Binder swaps against a CARDB domain-containing protein

Target sequence: MGLKVLGQQAPTADTDTTLYTVPADTATVTSTLTVANRGTNASLFRVAVRPAGAALSSQHYIYYGVSVPAGDAFAATLGITLAATDVVTVRASTNDLSFSLFGEEVDL

Starting binder: MSEEEFKKLSKKEQRRIRLQWILELLSRNEEAFAEELSKGNLTMSPEQAEEFRENAAKLREAIRRKLEAI

Co-folded model of the target and the binder:
Amino acid sequence: MGLKVLGQQAPTADTDTTLYTVPADTATVTSTLTVANRGTNASLFRVAVRPAGAALSSQHYIYYGVSVPAGDAFAATLGITLAATDVVTVRASTNDLSFSLFGEEVDL
Amino acid sequence: MSEEEFKKLSKKEQRRIRLQWILELLSRNEEAFAEELSKGNLTMSPEQAEEFRENAAKLREAIRRKLEAI
């Protein structure tokens, strides 16, 4: 119903990875974040929102150590609006997490 | 409205409907954000939460201006 994939990533373990960067002159209305665990062990994830791509720092985290059990998935509707050039950065404790962010982009 | 009905509308009307839908999405997002905060999974500071609310307010105003120009 009009929402689209903003970004998808399957990061290497313990590696801060860009999931999505808001284009210039654009605002983004996020909807759902999903994190699926393809592995046989529980895995932890982090999600940070870096305003205007600022260097990653502890105040940027919106999720910092959420567990996804083996073969299971996490889903949340975040309800946040991102400004141009903001960056969503993710990290997984294993190689086995798939991140998907859904939403809409609005040209300003 | 069906996709077929939407396609029959003028470009002006299509743009208006999309902008109105985005306003509705922003309203639903305001509720979702409050709910997600209440679950205790988020680690967000009050300052960061306010920044997200400001982003939403700015976008809502920008959309209002676009709708008025149609």

All structures and binding effects here, however plausible, are computed predictions rather than measurements.

Candidate 1. Are the binder swaps p.Leu26Phe, p.Glu51Ala and p.Lys66Arg predicted to weaken the interaction relative to the parent, meaning the best design so far? Result: Yes, greatly. In helix 2, Phe26 adds target Thr81 to leucine's contact with target Val29. In helix 3, Ala51 loses a faint contact, and Arg66 trades packing on target Leu108 for a backbone hydrogen bond to target Asp107. Binder Asn55 stops packing on Thr81, so the bulkier Phe26 may disturb its neighbours.

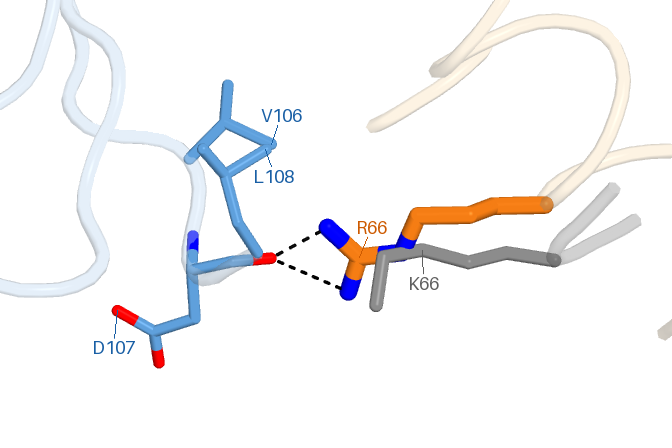
The p.Lys66Arg swap near target Val106, Asp107 and Leu108, with the old side chain gray, the new one orange and target residues blue. These views use one predicted model apiece and draw its polar contacts as dashes; the discussion ignores those that don't recur across predictions.

Candidate 2. In the model, do p.Leu26Phe, p.Met44Ala, p.Gln48Glu and p.Lys66Leu tighten or loosen the complex? Result: They loosen it greatly, and no reliable pose emerges. In the parent, loop residue Met44 rests on target Ile62, and Gln48 in helix 3 hydrogen-bonds to the backbone of target His60. Alanine's short reach and glutamate's lack of a side-chain donor could both hurt.

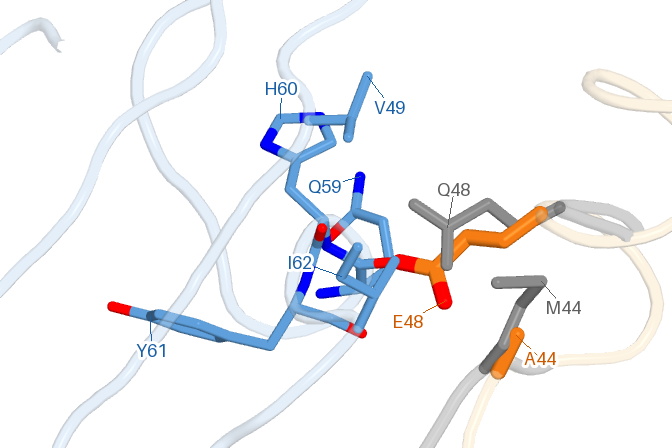
The p.Gln48Glu and p.Met44Ala swaps, overlaid on the parent's pose near target His60 and Ile62.

Candidate 3. How does the variant with p.Asn29Val, p.Ala32Val and p.Phe52Val compare with the parent in predicted affinity? Result: It falls short. In helix 2, binder Val29 cannot make asparagine's hydrogen bond to the backbone of target Thr30, while Val32 still meets target Thr77. In helix 3, Val52 keeps target Ile80 but loses Val49 and Ile62, suggesting that it underfills this hydrophobic patch.

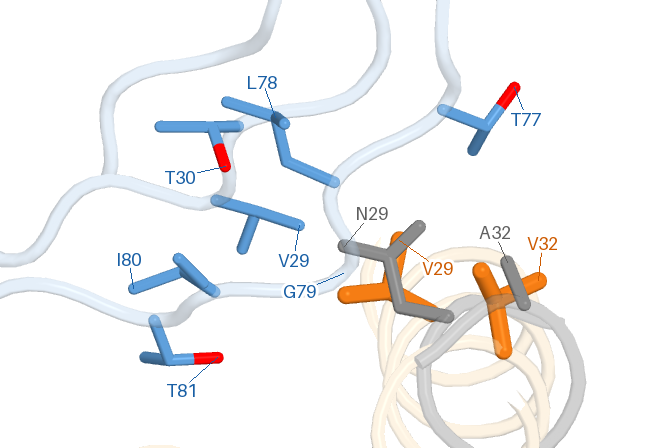
The p.Asn29Val and p.Ala32Val swaps near target Val29, Thr30, Thr77 and Gly79.

Candidate 4. Do p.Glu31Ala, p.Leu42Phe, p.Phe52His and p.Asn55Lys weaken the modelled interaction? Result: No, it is essentially unaffected, and the parent stays. Binder position 31 makes no lasting contact either way. Phe42 in the loop gains target Leu78, while His52 loses target Ile62. In helix 3, Lys55 exchanges a hydrogen bond to target Thr81 for a salt bridge with target Asp86. Gains and losses may cancel.

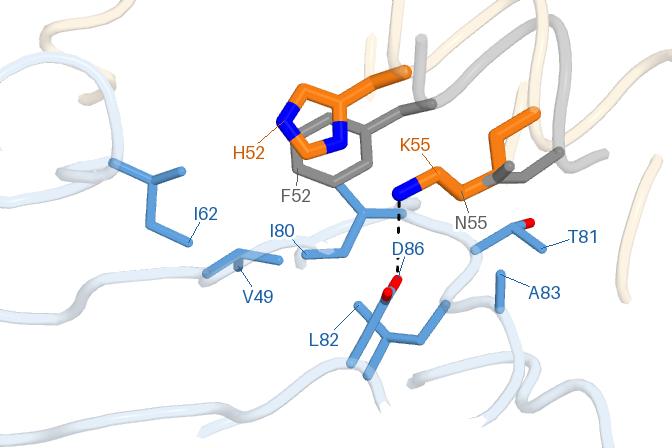
The p.Asn55Lys and p.Phe52His swaps near target Val49, Ile80, Thr81 and Asp86.

Candidate 5. Do p.Asn29Arg, p.Thr43Ile, p.Glu51Asp and p.Leu59Phe tighten or loosen the computed complex? Result: They loosen it sharply, leaving no dependable pose. In the parent, Asn29 lies against target Gly79, and Leu59 in helix 3 nestles among target Ala27, Thr81 and Val106. Arginine or phenylalanine may fit these sites poorly, though neither is tested alone.

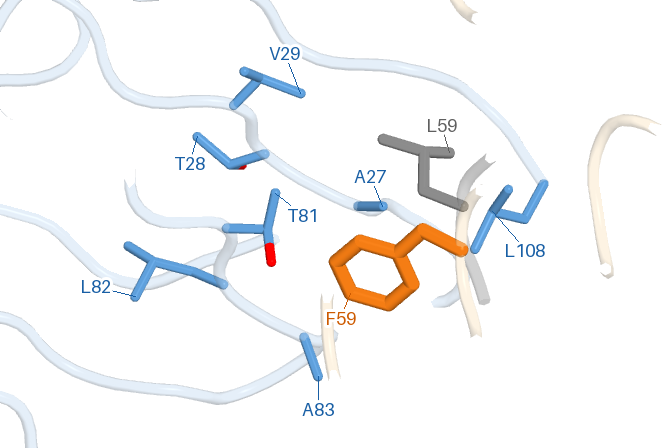
The p.Leu59Phe swap near target Ala27, Thr81 and Leu108.

Candidate 6. How does predicted affinity with p.Arg18Ser, p.Ala32Ser and p.Lys66Thr compare with the parent's? Result: It falls far short. Ser18 in helix 2 gives up arginine's salt bridge to target Glu104 and its backbone hydrogen bond to target Glu105. Ser32 keeps target Thr77, but Thr66 only grazes target Leu108. The shorter side chains probably loosen the hold on the target's C-terminal stretch.

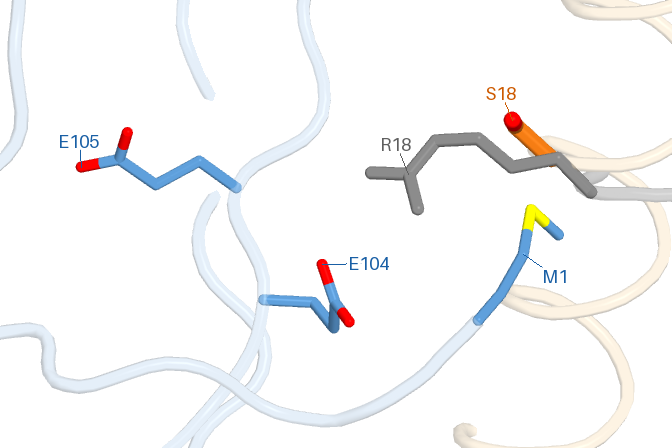
The p.Arg18Ser swap near target Met1, Glu104 and Glu105.

Candidate 7. Are p.Leu25Phe, p.Leu42Phe and p.Thr43Val predicted to weaken the interaction? Result: No, it tightens, and this candidate becomes the parent. Phe25 in helix 2 keeps target Leu3, Val29 and Glu104 and adds Gly103. In the loop, Phe42 extends to target Leu78 and Ile80. Val43 loses threonine's hydrogen bond to target Tyr61, but packs along Tyr61 to Tyr63 and keeps the backbone pairing with Ile62. Broader nonpolar packing may outweigh the lost hydrogen bonds.

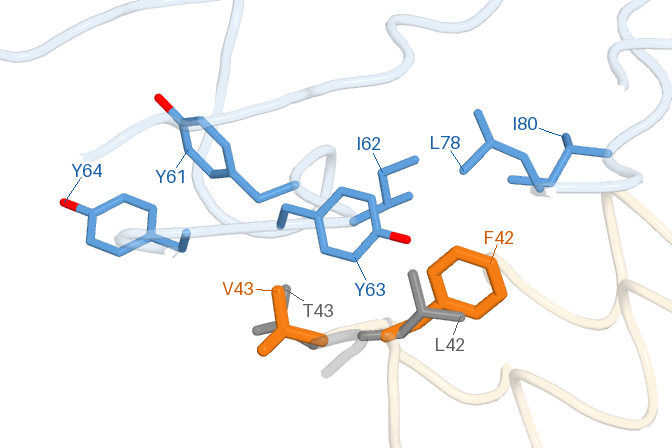
The p.Thr43Val and p.Leu42Phe swaps near target Tyr61, Ile62, Tyr63, Leu78 and Ile80.

Candidate 8. In the model, do p.Phe6Leu, p.Arg18Tyr, p.Glu36Val and p.Lys66Asp tighten or loosen the complex? Result: They loosen it greatly, and the binder's placement is uncertain. The parent's Phe6 in helix 1 and Glu36 in helix 2 hardly meet the target, while Arg18 rests on target Met1. Lys66 hydrogen-bonds to the backbone of target Leu108, and aspartate there might be repelled by the acidic chain end.

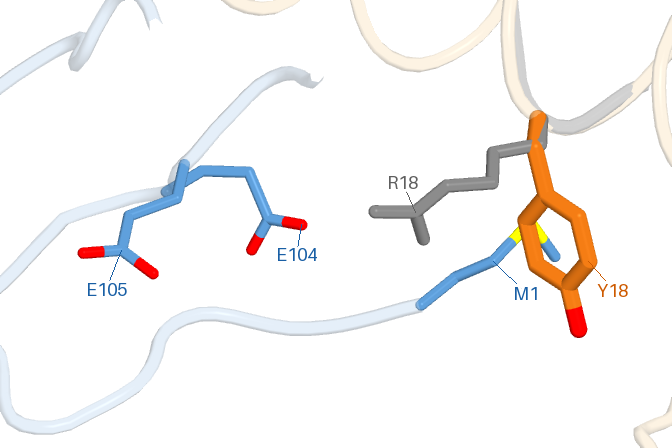
The p.Arg18Tyr swap, overlaid on the parent's pose near target Met1, Glu104 and Glu105.

Candidate 9. How does the variant with p.Ile17Thr, p.Phe33Lys and p.Ala56Thr compare in computed affinity? Result: It falls short of the parent. In helix 2, Thr17 lets go of target Met1, and Lys33 keeps target Gly79 but loses Ile80. Thr56 in helix 3 gains a hydrogen bond to target Thr81, which apparently cannot repay the lost hydrophobic packing.

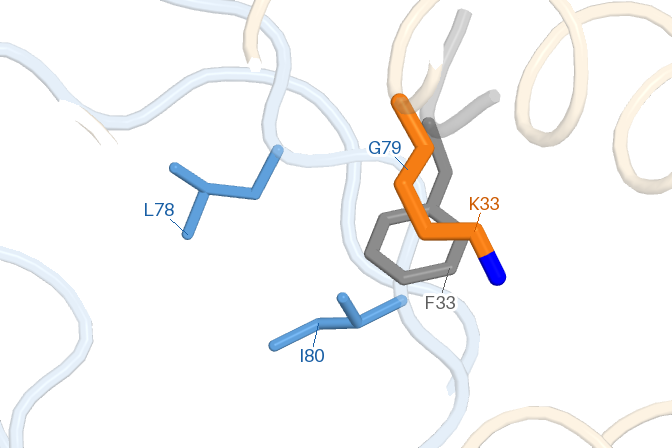
The p.Phe33Lys swap near target Leu78, Gly79 and Ile80.

Candidate 10. Do p.Arg18His, p.Phe33Tyr, p.Val43Ala and p.Gln48Phe weaken the predicted interaction? Result: Yes, they weaken it. His18 and Tyr33 preserve their predecessors' contacts. Ala43 keeps the backbone pairing with target Ile62 but sheds its packing. Phe48 reaches target Val49 and Pro51 at the cost of the hydrogen bond to target His60. Either loss could contribute.

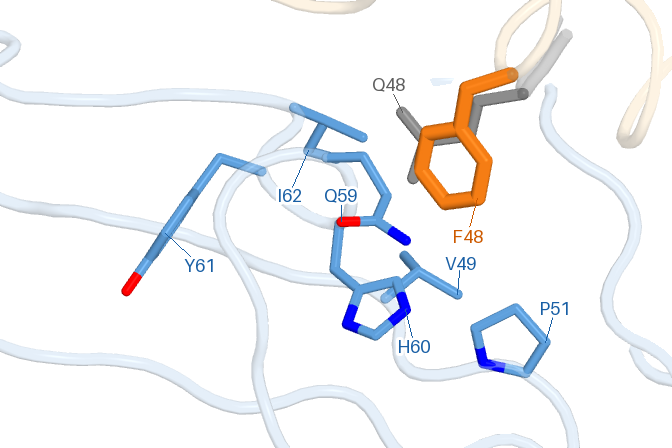
The p.Gln48Phe swap near target Val49, Pro51 and His60.

Candidate 11. Do p.Ile17Tyr, p.Ile22Phe, p.Phe52Tyr and p.Ala56Tyr tighten or loosen the modelled complex? Result: They loosen it greatly. Tyr17 stays on target Met1, Phe22 in helix 2 spreads beyond target Val106, and Tyr52 loses target Val49. Tyr56 hydrogen-bonds to the backbone of target Gly79, but binder Gln48 and Asn55 lose their hydrogen bonds to target His60 and Thr81. The combined bulk may shift helix 3.

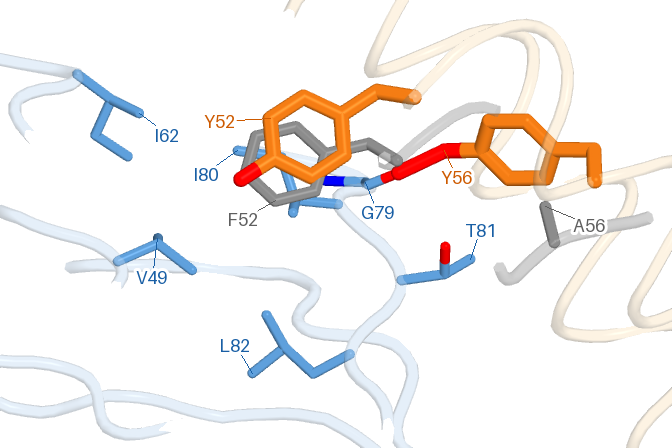
The p.Phe52Tyr and p.Ala56Tyr swaps near target Val49, Gly79, Ile80 and Thr81.

Candidate 12. How does the variant with p.Ile22Lys, p.Asn29Met, p.Ala32Val and p.Phe52Tyr compare in predicted affinity? Result: It outperforms the parent and replaces it. Lys22 still packs on target Val106 and adds a salt bridge to target Glu104. Flexible Met29 adds target Thr77 to contacts with target Val29, Ser31 and Gly79. Val32 and Tyr52 keep their predecessors' partners. Both also appear in weaker candidates, so Lys22 and Met29 are likelier, though unproven, sources of the gain.

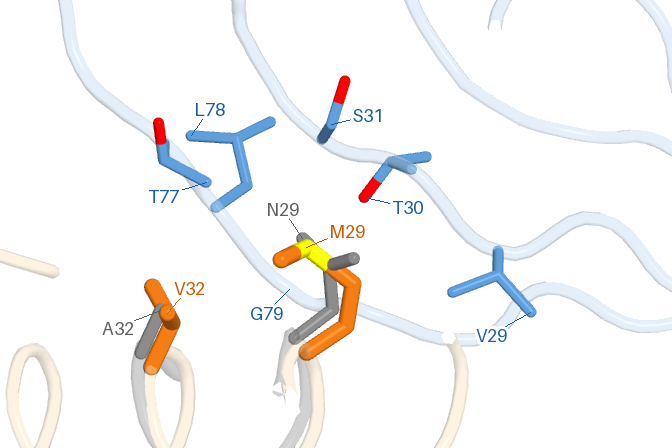
The p.Asn29Met and p.Ala32Val swaps near target Val29, Ser31, Thr77 and Gly79.

Candidate 13. Are p.Met29Arg, p.Phe42Leu, p.Val43Phe and p.Ala56Ser expected to weaken the interaction? Result: Yes, severely, and no trustworthy pose is found. Arginine puts a charge into methionine's uncharged site, as it did into asparagine's in candidate 5. Leu42 also removes the ring that lies on target Tyr63, Leu78 and Ile80. The blame cannot be apportioned.

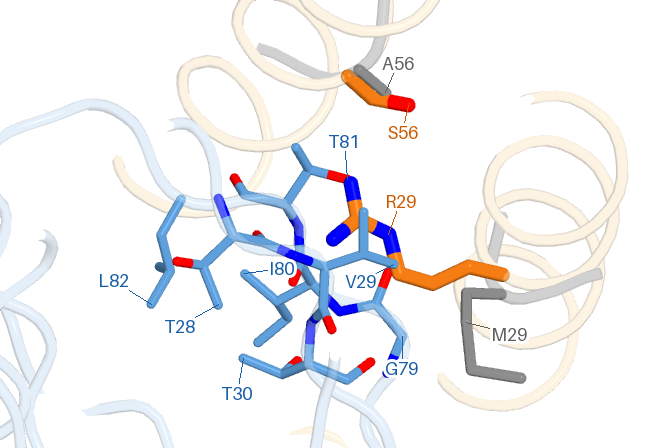
The p.Met29Arg and p.Ala56Ser swaps, overlaid on the parent's pose near target Val29, Gly79 and Thr81.

Candidate 14. In the model, do p.Leu26Phe, p.Phe33Tyr and p.Asn55Tyr tighten or loosen the complex? Result: They loosen it greatly, leaving the pose unresolved. The parent's Leu26 only brushes target Val29 and Thr81, while Asn55 hydrogen-bonds to Thr81's backbone. Rings at both positions might crowd that threonine.

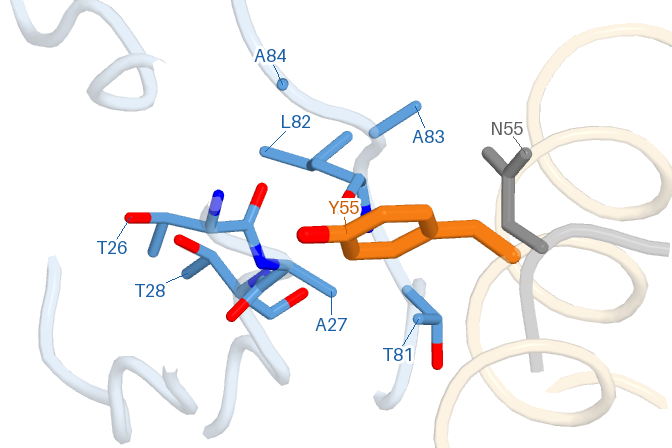
The p.Asn55Tyr swap, overlaid on the parent's pose near target Thr81, Leu82 and Ala83.

Candidate 15. How does computed affinity with p.Phe33Glu, p.Glu36Asp and p.Val43Thr compare with the parent's? Result: It falls far short. Asp36 remains marginal, and Thr43 retains the backbone pairing with target Ile62. Glu33 loses target Ile80, as does binder Phe42, suggesting that a charge beside this hydrophobic residue is costly.

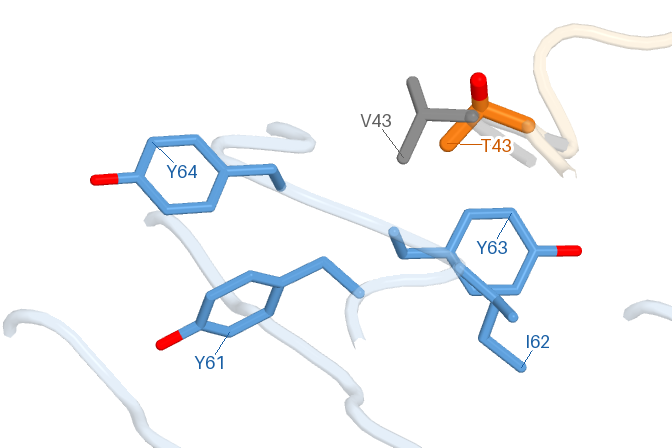
The p.Val43Thr swap near target Tyr61, Ile62 and Tyr63.

Candidate 16. Do p.Arg18Glu, p.Trp21Val, p.Gln48Asp and p.Ala56Asn weaken the modelled interaction? Result: Yes, greatly. Val21 in helix 2 scarcely reaches target Met1, where tryptophan packs. Asp48 cannot donate glutamine's hydrogen bond, which in this parent goes to the backbone of target Gln59. Asn56 gains one to target Thr81, apparently too little to compensate. Position 18 has no stable contact before or after.

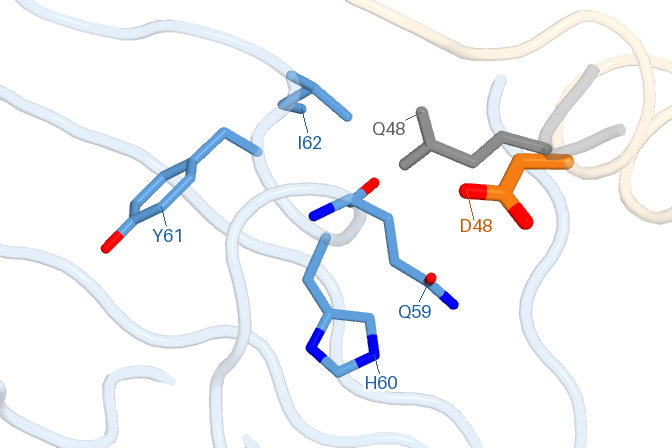
The p.Gln48Asp swap near target Gln59 and His60.

Candidate 17. Do p.Arg18Gln, p.Glu36Gln and p.Phe42Lys tighten or loosen the predicted complex? Result: They loosen it. The glutamines, like the residues they replace, make little or no contact. Lys42 loses phenylalanine's packing on target Tyr63, Leu78 and Ile80, the likeliest cause.

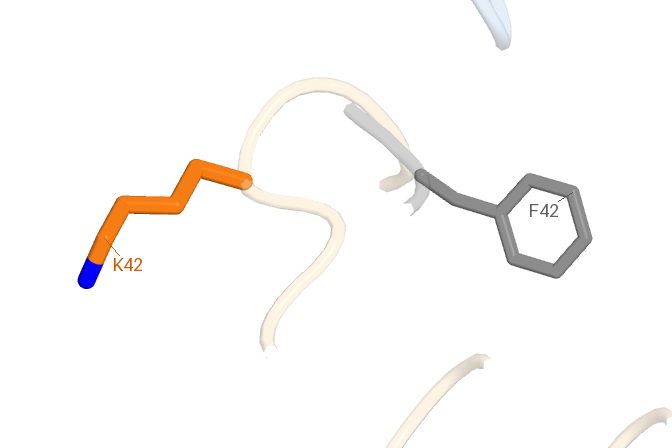
The p.Phe42Lys swap, with the parent overlaid on the candidate's pose and no target residue near enough to draw.

The best design is candidate 12, predicted to bind far better than the start, with a confidently modelled interface. It carries p.Leu25Phe, p.Leu42Phe and p.Thr43Val from candidate 7, plus p.Ile22Lys, p.Asn29Met, p.Ala32Val and p.Phe52Tyr.

Final binder: MSEEEFKKLSKKEQRRIRLQWKLEFLSRMEEVFAEELSKGNFVMSPEQAEEYRENAAKLREAIRRKLEAI

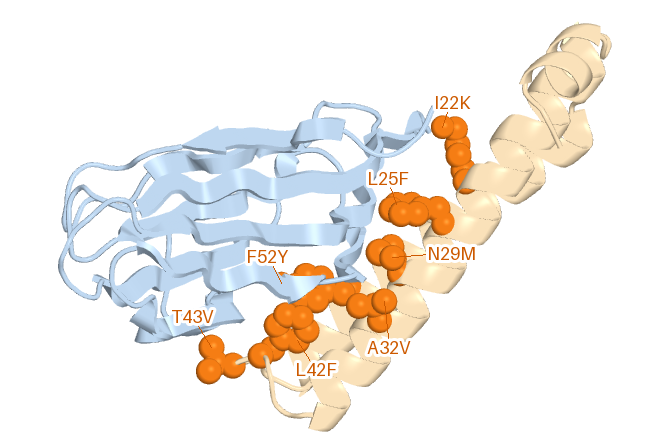
The whole final complex, with the target pale blue, the binder pale orange and side chains that differ from the start as orange spheres.

The predictions favor hydrophobic coverage of the target's strands: binder Phe25 on target Leu3 and Val29, Met29 across target Val29 to Gly79, and aromatic rings at binder positions 33, 42 and 52 around target Ile80. Binder Val43 and Met44 hold target Ile62, Trp21 covers target Met1, and Leu59 and Ile63 cover target Val106. Around this core, they favor binder lysines at 22 and 66, facing target Glu104 and Leu108, and amides at 48 and 55 that donate hydrogen bonds to the target's backbone.

They disfavor charges at binder positions 29, 33 and 42, acids at 48, phenylalanine at 26, and replacing Arg18, Ala56 or Lys66, although Arg18's final contacts do not explain its inclusion. Every swap is tested alongside others, so each preference remains an inference.